Scientist: The target is a zinc finger CHC2-type domain-containing protein from a Planctomycetota bacterium: MPGVDFDLLRSEITMQQVLDEIGFRATHRDGDQLRGPCQVHGSTSPHSRACSVNLREGRYYCHKCKSHGNQLELYAAVKNTTVYQAAVDLCHALGRDVPWITRW

The starting binder is a nanobody: EVQLVESGGGLVQPGGSLRLSCAASGGAIRDYVMGWFRQAPGKEREFVAAILVVLGPTAYADSVKGRFTISADNSKNTAYLQMNSLKPEDTAVYYCAKRDYRGNIDWGQGTLVTVSS

Predicted starting complex, target first:
């Protein structure tokens, strides 16, 4: 079966690594909770706090466009691609092997 | 939610060919692994073929390798199963399936293929 081990990727690639890859710039930080411009819909203000990110939980939410999910879904949404392609691209950007799986 | 509708089943002689279609609506097939399964009377549903649409890799059951070809056409949002050199043992209801990256599977309603003299 053609596929990718997404559970492994979610455990090994952190939200912070994804934020670094997409160039997220927090405008507010409280511990593990970040706020900043949303790169999914493209916030027009550099002072925007529309995107909320939790580093510990590995989740994001945009209060304006309602985009949300885990770090892999964030990368896919920002790059406007499928989660499958995002997984491959992100592995390559971080210098690691893609964890292919072959069973359905 | 994505809905899957199979078509193309029918009666064919041994050695013949059929092409099955699986039209998807409500979502793009490039987001999924598209697959074909089959179930003969009195048997469990078995894997036939799959394609990871956006990246292209395919897989086949040993019993159909070399005879069946899975493909996808993104512009028509449709997956296909080209079945050549059909045998009576290929007689079954054929089901289209989609599997998302989280492992959720949705099924079509099936199309009957009968291979008989």
């Amino acid at each position: 079966m053609p596929g990718v081990d997404f559970d492994l990727l979610r455990s090994e690639i952190t939200m912070q690594q994804v934020l670094d890859e997409i160039g997220f710039r927090a405008t507010h930080r409280d511990g593990d909770q970040l706020r900043g411009p949303c790169q999914v819909h493209g916030s027009t203000s550099p002072h925007s706090r529309a995107c909320s990110v939790n580093l510990r939980e590995g989740r994001y939410y945009c209060h304006k466009c309602k985009s949300h999910g885990n770090q892999l879904e964030l990368y896919a949404a920002v790059k406007n691609t499928t989660v499958y392609q995002a997984a491959v691209d992100l592995c390559h950007a971080l210098g690691r092997d893609v964890p292919w799986i072959t069973r359905w | 939610e994505v809905q899957l509708v199979e078509s193309g089943g029918g009666l064919v002689q041994p050695g013949g060919s059929l092409r099955l279609s699986c039209a998807a609506s409500g979502g793009a097939i490039r987001d999924y692994v598209m697959g074909w399964f089959r179930q003969a009377p009195g048997k469990e549903r078995e894997f036939v073929a799959a394609i990871l649409v956006v990246l292209g890799p395919t897989a086949y059951a040993d019993s159909v390798k070399g005879r069946f070809t899975i493909s996808a056409d993104n512009s028509k949002n449709t997956a296909y199963l080209q079945m050549n050199s059909l045998k009576p043992e290929d007689t079954a209801v054929y089901y289209c399936a989609k599997r998302d990256y989280r492992g959720n599977i949705d099924w079509g309603q099936g199309t009957l293929v009968t291979v008989s003299s």

How does it sit?

Colleague: Every structure and binding outcome here is a computational prediction, not a measurement. Numbering is sequential along each chain, not an antibody scheme.

Binder V33, F37, A50 and R99 gather around target W104, while binder F47 and A50 meet target M1. In CDR2, L52 touches target P2 and Y84, and L55 touches target Y84, V88 and W100. In CDR3, Y101 lies against target F6, E73, V83 and Y84, and R102 forms a salt bridge with that glutamate. Binder R30 rests on target T82.

Scientist: Binder A59 only grazes target M1 and P2, and binder I105 grazes target W104. After A59W/I105Q, does binding go down?

Colleague: No, predicted binding goes up, making this the running best. W59 lies against target P2, W100 and W104, while Q105 has no stable contact. The broad indole probably suits that proline and tryptophan patch, though this design cannot separate the two changes.

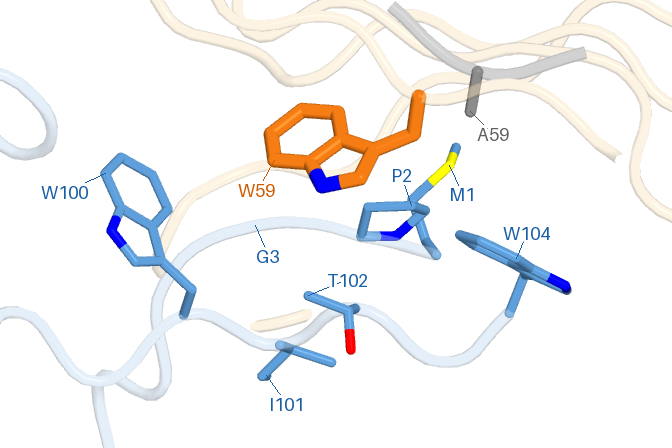
A59W near target P2, W100 and W104, with the old side chain gray, the new one orange and target residues blue. These views use one predicted model apiece and draw its polar contacts as dashes; only those that persist from model to model count as bonds in the text.

Scientist: Binder Y32 brushes target Y84, and binder L52 now contacts target Y84 and W100. What would you anticipate from Y32K/L52N?

Colleague: A large predicted decline, with no reliable pose. Polar asparagine may be a poor partner for those aromatic rings, but the lysine could also be responsible.

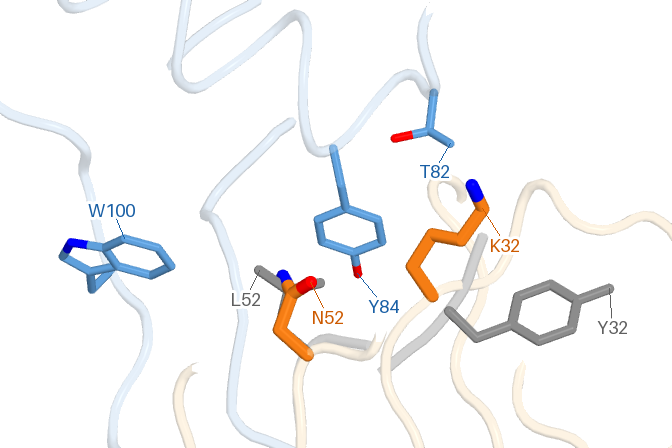
Y32K/L52N overlaid on the earlier pose, near target Y84 and W100.

Scientist: Binder V33 sits against target M1, P2 and Y84. Your call on V33I: keep, cut or indifferent?

Colleague: Cut; modelled binding worsens. I33 retains target M1 and Y84 but trades P2 for G3. Isoleucine adds just one carbon, which suggests there is little spare room.

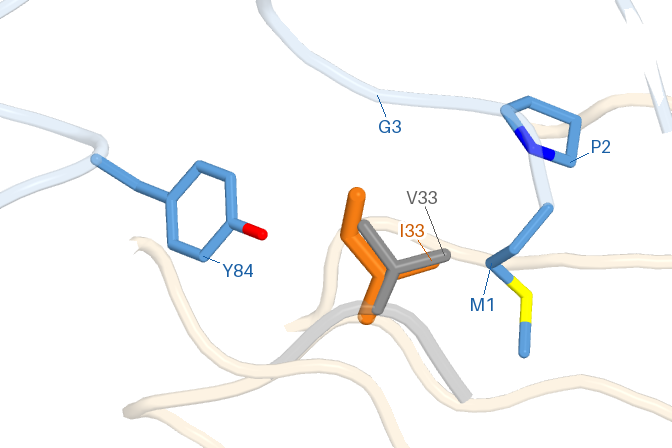
V33I beside target M1, P2, G3 and Y84.

Scientist: Binder V33 has those same partners, and binder D100 skims target Y84. Is V33N/D100L likely to reinforce the interaction?

Colleague: No, it is predicted to undermine it badly, leaving no dependable placement. Burying an amide in valine's nonpolar surroundings may be costly, although the leucine's share is unknown.

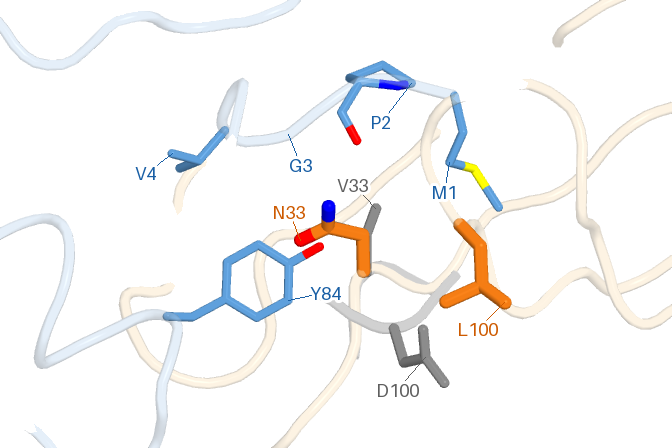
V33N/D100L overlaid on the earlier pose, near target M1, P2 and Y84.

Scientist: Binder L52 contacts target Y84 and W100, while binder V54 hardly reaches target T82, Y84 and Q85. Is L52I/V54H an upgrade?

Colleague: Yes, a predicted upgrade, and the new running best. I52 keeps both aromatic partners and adds target G3. H54 rests on target T82 and hydrogen-bonds to it. The pair plausibly preserves a hydrophobic contact while giving the threonine a polar partner.

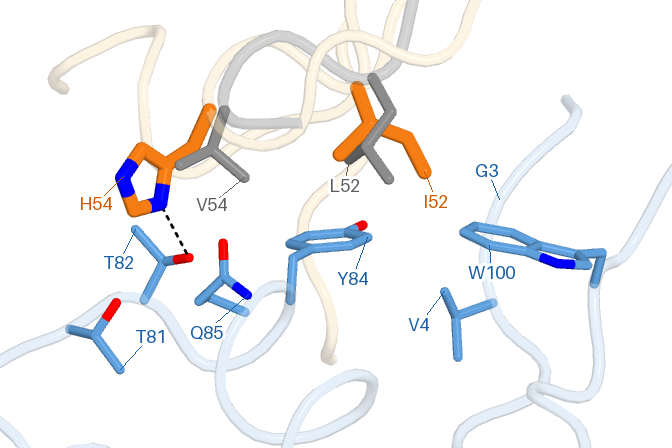
L52I/V54H with target G3, T82, Y84 and W100.

Scientist: Binder I52 touches target G3, Y84 and W100. Binder R99 now lies along target M1, hydrogen-bonding to its backbone. True or false: I52N/R99Y boosts affinity.

Colleague: False; computed affinity falls sharply, and the pose is uncertain. Asparagine at 52 again accompanies a large loss, perhaps because that site needs a hydrophobe, but tyrosine may also forfeit arginine's hydrogen bond.

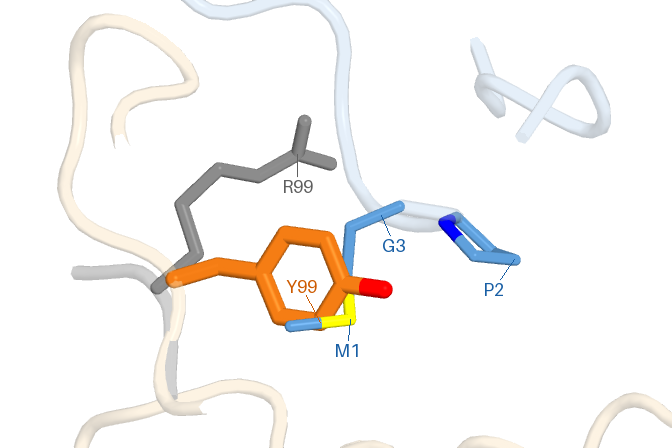
R99Y overlaid on the earlier pose, near target M1, P2 and G3.

Scientist: Binder V33 touches target M1 and Y84, and binder R99 holds that methionine's backbone. Does binding drop with V33P/R99K?

Colleague: Yes, it is predicted to drop. K99 preserves arginine's contacts, but P33 loses target M1. Binder I52 also leaves target Y84, and binder D31 and Y32 replace H54 at target T82. Proline may be reshaping CDR1, though neither change is isolated.

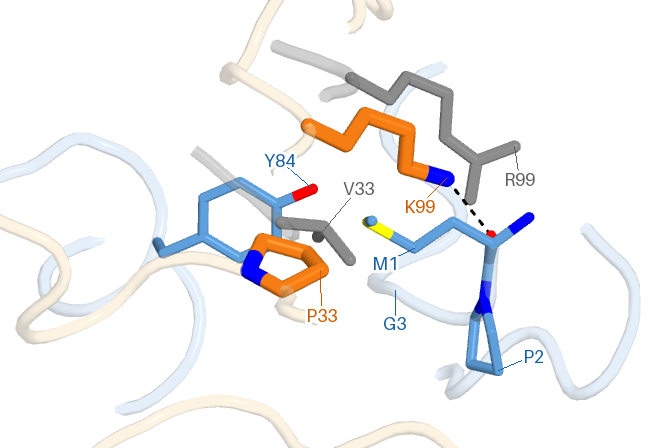
V33P/R99K beside target M1, P2 and Y84.

Scientist: Binder H54 bonds to target T82, binder W59 covers target P2, W100 and W104, and binder Q105 grazes target M1. What would you expect from reverting them with H54V/W59A/Q105I?

Colleague: A decline in modelled binding. V54 loses the hydrogen bond, and A59 reaches only target M1 and P2. Binder I105, V33 and F37 pick up target W104, apparently without making up the difference.

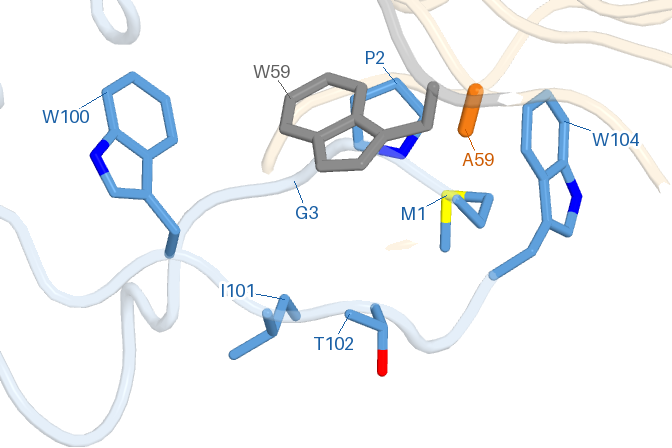
W59A near target M1, P2, W100 and W104.

Scientist: Binder Y101 contacts target F6, V83 and Y84 and hydrogen-bonds to target E73. Keep or cut Y101S?

Colleague: Keep; predicted binding improves, so it joins the running best. S101 still touches target F6 and V83, and its backbone hydrogen-bonds to target R10. Binder R99 gains a backbone hydrogen bond to target Y84. A smaller side chain may let CDR3 settle closer, outweighing the lost ring contacts.

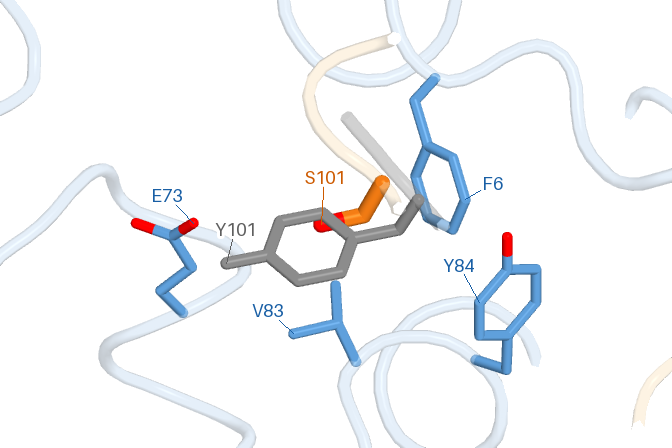
Y101S among target F6, E73, V83 and Y84.

Scientist: Binder R30 rests on target T82, binder L55 on target Y84 and Q85, and binder W59 on target P2 and W104. Would R30L/L55F/W59Q reinforce binding?

Colleague: No, it is expected to weaken it greatly, and no trustworthy pose emerges. Losing the indole is one plausible cause, but the other changes confound it.

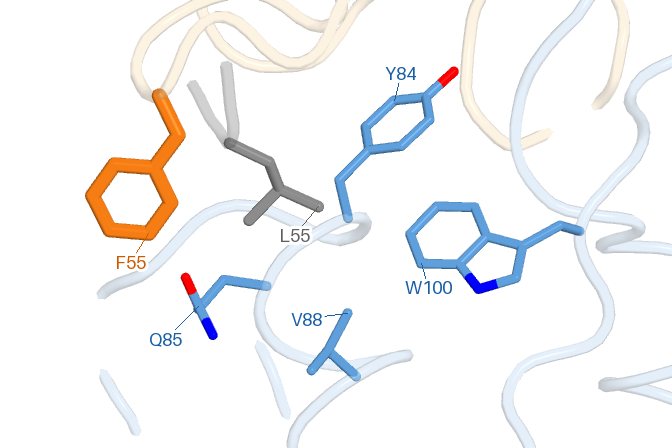
L55F overlaid on the earlier pose, near target Y84, Q85 and V88.

Scientist: Binder K98 brushes target M1, and binder S101 meets target F6, V83 and R10. Is K98M/S101L an upgrade?

Colleague: No, a steep predicted downgrade, without a settled binding mode. Leucine might crowd the close approach serine allows, or replacing the lysine might disturb CDR3.

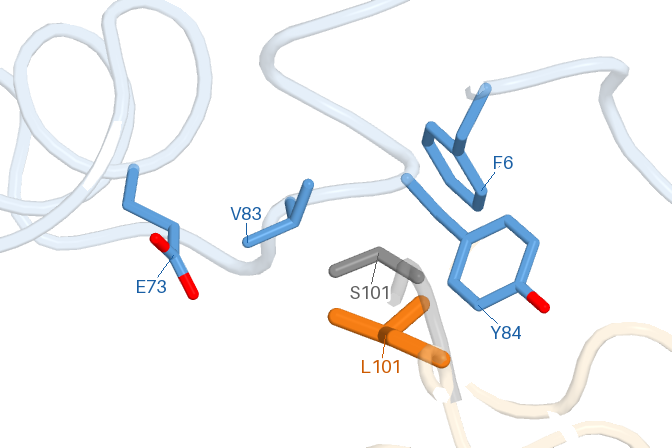
S101L beside target F6, E73, V83 and Y84.

Scientist: Binder W59 lies against target P2 and W104. True or false: W59A alone raises affinity.

Colleague: False; predicted affinity goes down. A59 touches target M1 and P2 but misses W104, and neighbouring contacts rearrange. This isolates the tryptophan's value, which probably lies in spanning a gap that a methyl group cannot.

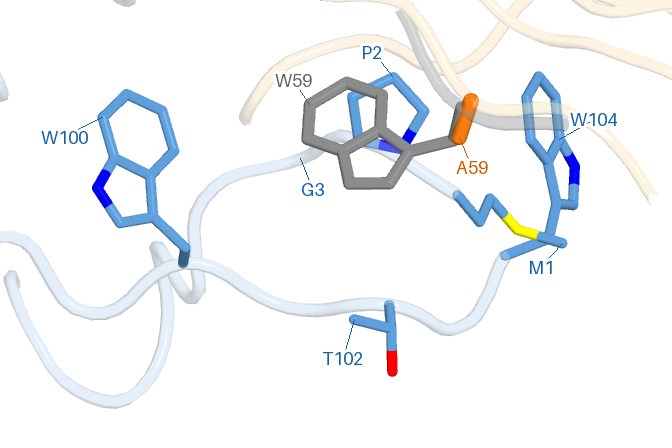
W59A with target M1, P2 and W104.

Scientist: Binder L55 leans on target Y84 and Q85. Does binding go down after L55P?

Colleague: Yes, predicted binding falls a long way. P55 keeps both partners, while binder H54 switches to a backbone hydrogen bond with target T82 and adds a bond to target T81. The contacts don't explain the loss; proline may strain this particular loop sequence.

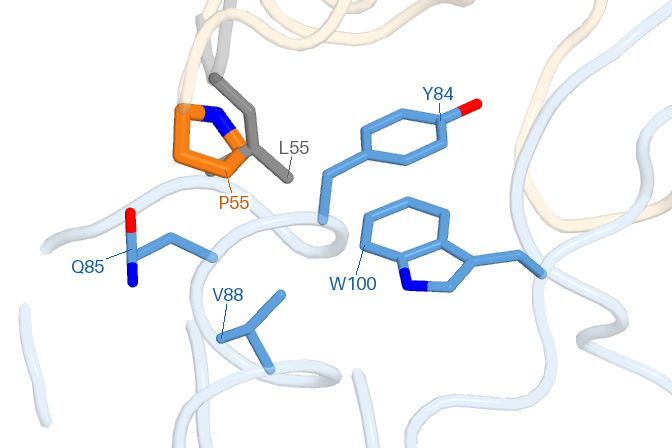
L55P near target Y84, Q85, V88 and W100.

Scientist: Starting again with binder L55 on target Y84 and Q85, and binder G56 and P57 making no lasting contact, what do you anticipate from L55P/G56D/P57I?

Colleague: A predicted improvement, which becomes the running best. P55 keeps leucine's partners, D56 has no stable contact, and I57 lies against target W100. Backbone hydrogen bonds form from binder V33 to target Y84 and from binder H54 to target T82, the latter replacing histidine's earlier bond. G56D/P57I together therefore rescue L55P, perhaps because the loop accepts a new proline once the old one is gone.

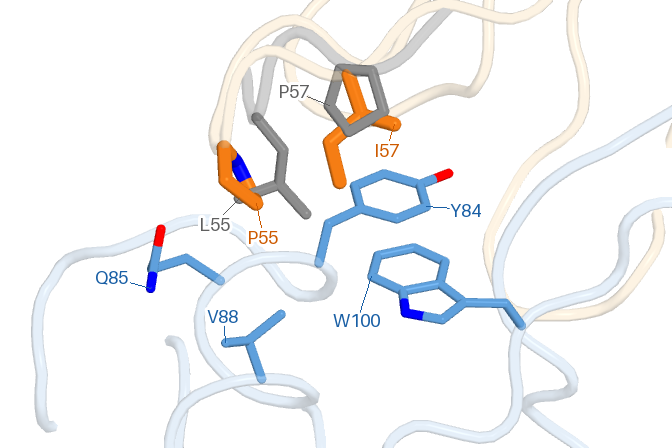
L55P/P57I near target Y84, Q85 and W100.

Scientist: Binder D31 skims target Y84, and binder P55 rests on target Y84 and Q85. Your call on D31Y/P55K?

Colleague: Cut; computed binding is far worse, with no convincing pose. Flexible lysine may undo the remodelled turn, though the bulky tyrosine could matter too.

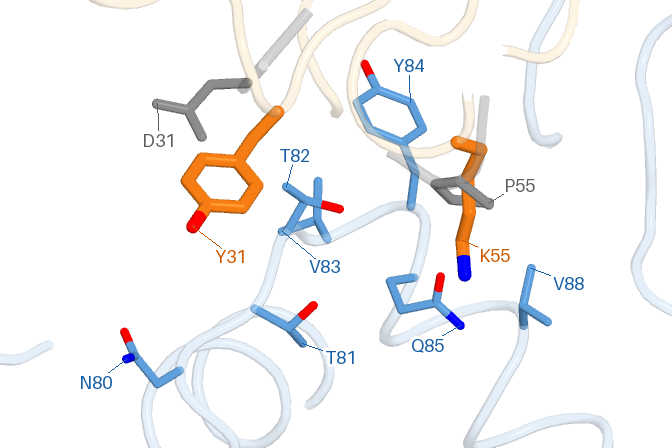
D31Y/P55K overlaid on the earlier pose, near target T82, Y84 and Q85.

Scientist: Binder A50 touches target P2. Is A50V likely to strengthen the interaction?

Colleague: No, it is predicted to weaken it severely. V50 touches target M1 as well as P2, but binder W59 loses target W104. The branched side chain probably crowds the target's N-terminus and disturbs the packing next door.

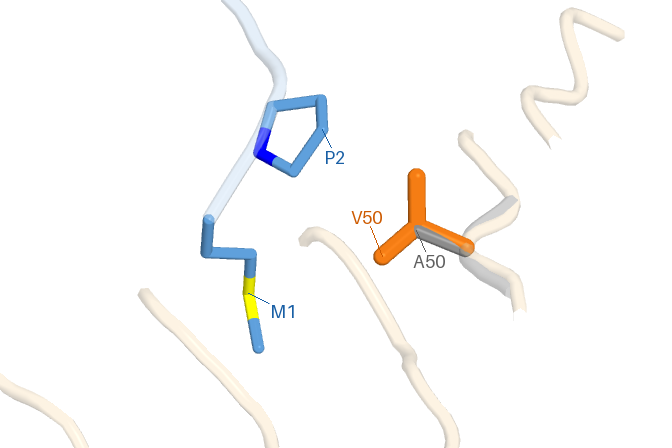
A50V beside target M1 and P2.

Scientist: Binder Y32 grazes target Y84, binder P55 contacts target Y84 and Q85, and binder S101 meets target F6, V83 and R10. Is Y32F/P55T/S101T an upgrade?

Colleague: No, a large predicted downgrade. F32 still only grazes target Y84, T55 loses it, and T101 gains it but drops the bond to target R10. Binder V33 and H54 lose their backbone hydrogen bonds too, suggesting that these modest changes together shift the loops.

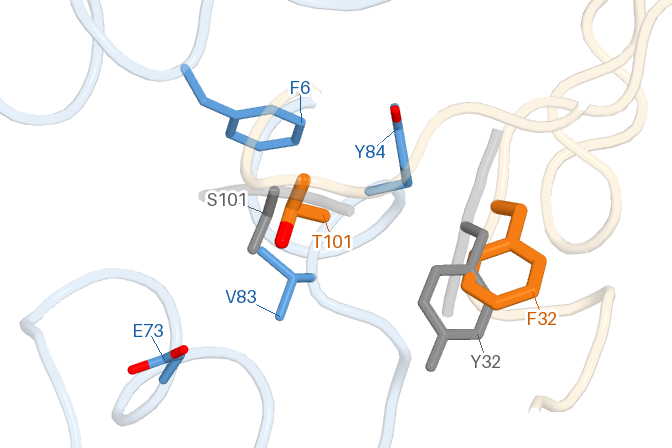
Y32F/S101T with target F6, V83 and Y84.

Scientist: Binder V33 contacts target M1 and Y84, binder A97 brushes target M1, and binder S101 meets target F6, V83 and R10. True or false: V33I/A97V/S101R boosts affinity.

Colleague: False; expected affinity drops steeply, and the binder has no clear placement. Every change adds bulk, so crowding is plausible, and V33I is already unfavorable alone in an earlier design.

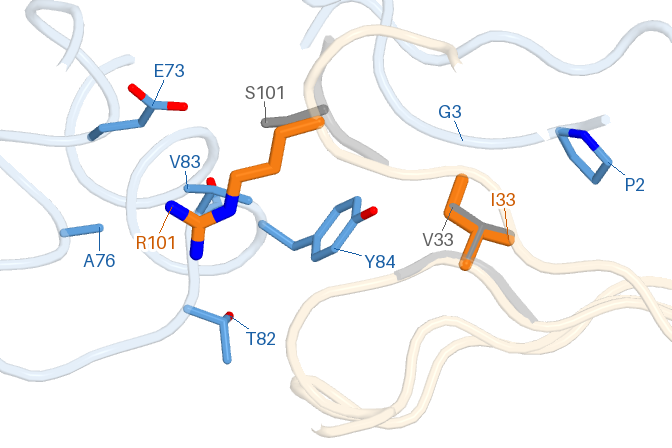
V33I/S101R overlaid on the earlier pose, near target P2, E73, V83 and Y84.

Scientist: Which design is best overall?

Colleague: The one carrying L52I/V54H/L55P/G56D/P57I/A59W/Y101S/I105Q, with a confidently modelled interface and far better predicted binding than the start: EVQLVESGGGLVQPGGSLRLSCAASGGAIRDYVMGWFRQAPGKEREFVAAIIVHPDITWYADSVKGRFTISADNSKNTAYLQMNSLKPEDTAVYYCAKRDSRGNQDWGQGTLVTVSS

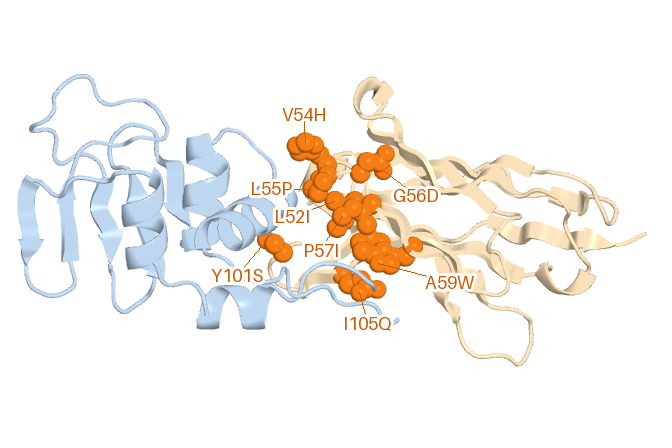
The final complex, with the target pale blue, the binder pale orange and side chains that differ from the start as orange spheres.

Scientist: What does this target want from a binder?

Colleague: The predictions favor nonpolar cover for the target's N-terminus and its W100 and W104, supplied by a large aromatic at binder 59 alongside F37, F47 and I57. Nearby, binder 33 and 50 do best staying as compact as valine and alanine.

Around target T82, Y84 and Q85, they favor a hydrophobe at binder 52, histidine at 54, and proline at 55 only with D56 and I57, although that evidence comes mostly from combined changes. In CDR3, they favor a small serine at 101, whose backbone reaches target R10, while binder R99 and R102 engage target M1 and E73 respectively.

They argue against extra bulk at binder 33 or 50, shrinking 59, and introducing P55 alone. Less certainly, they also disfavor asparagine at 33 or 52 and anything larger than serine at 101.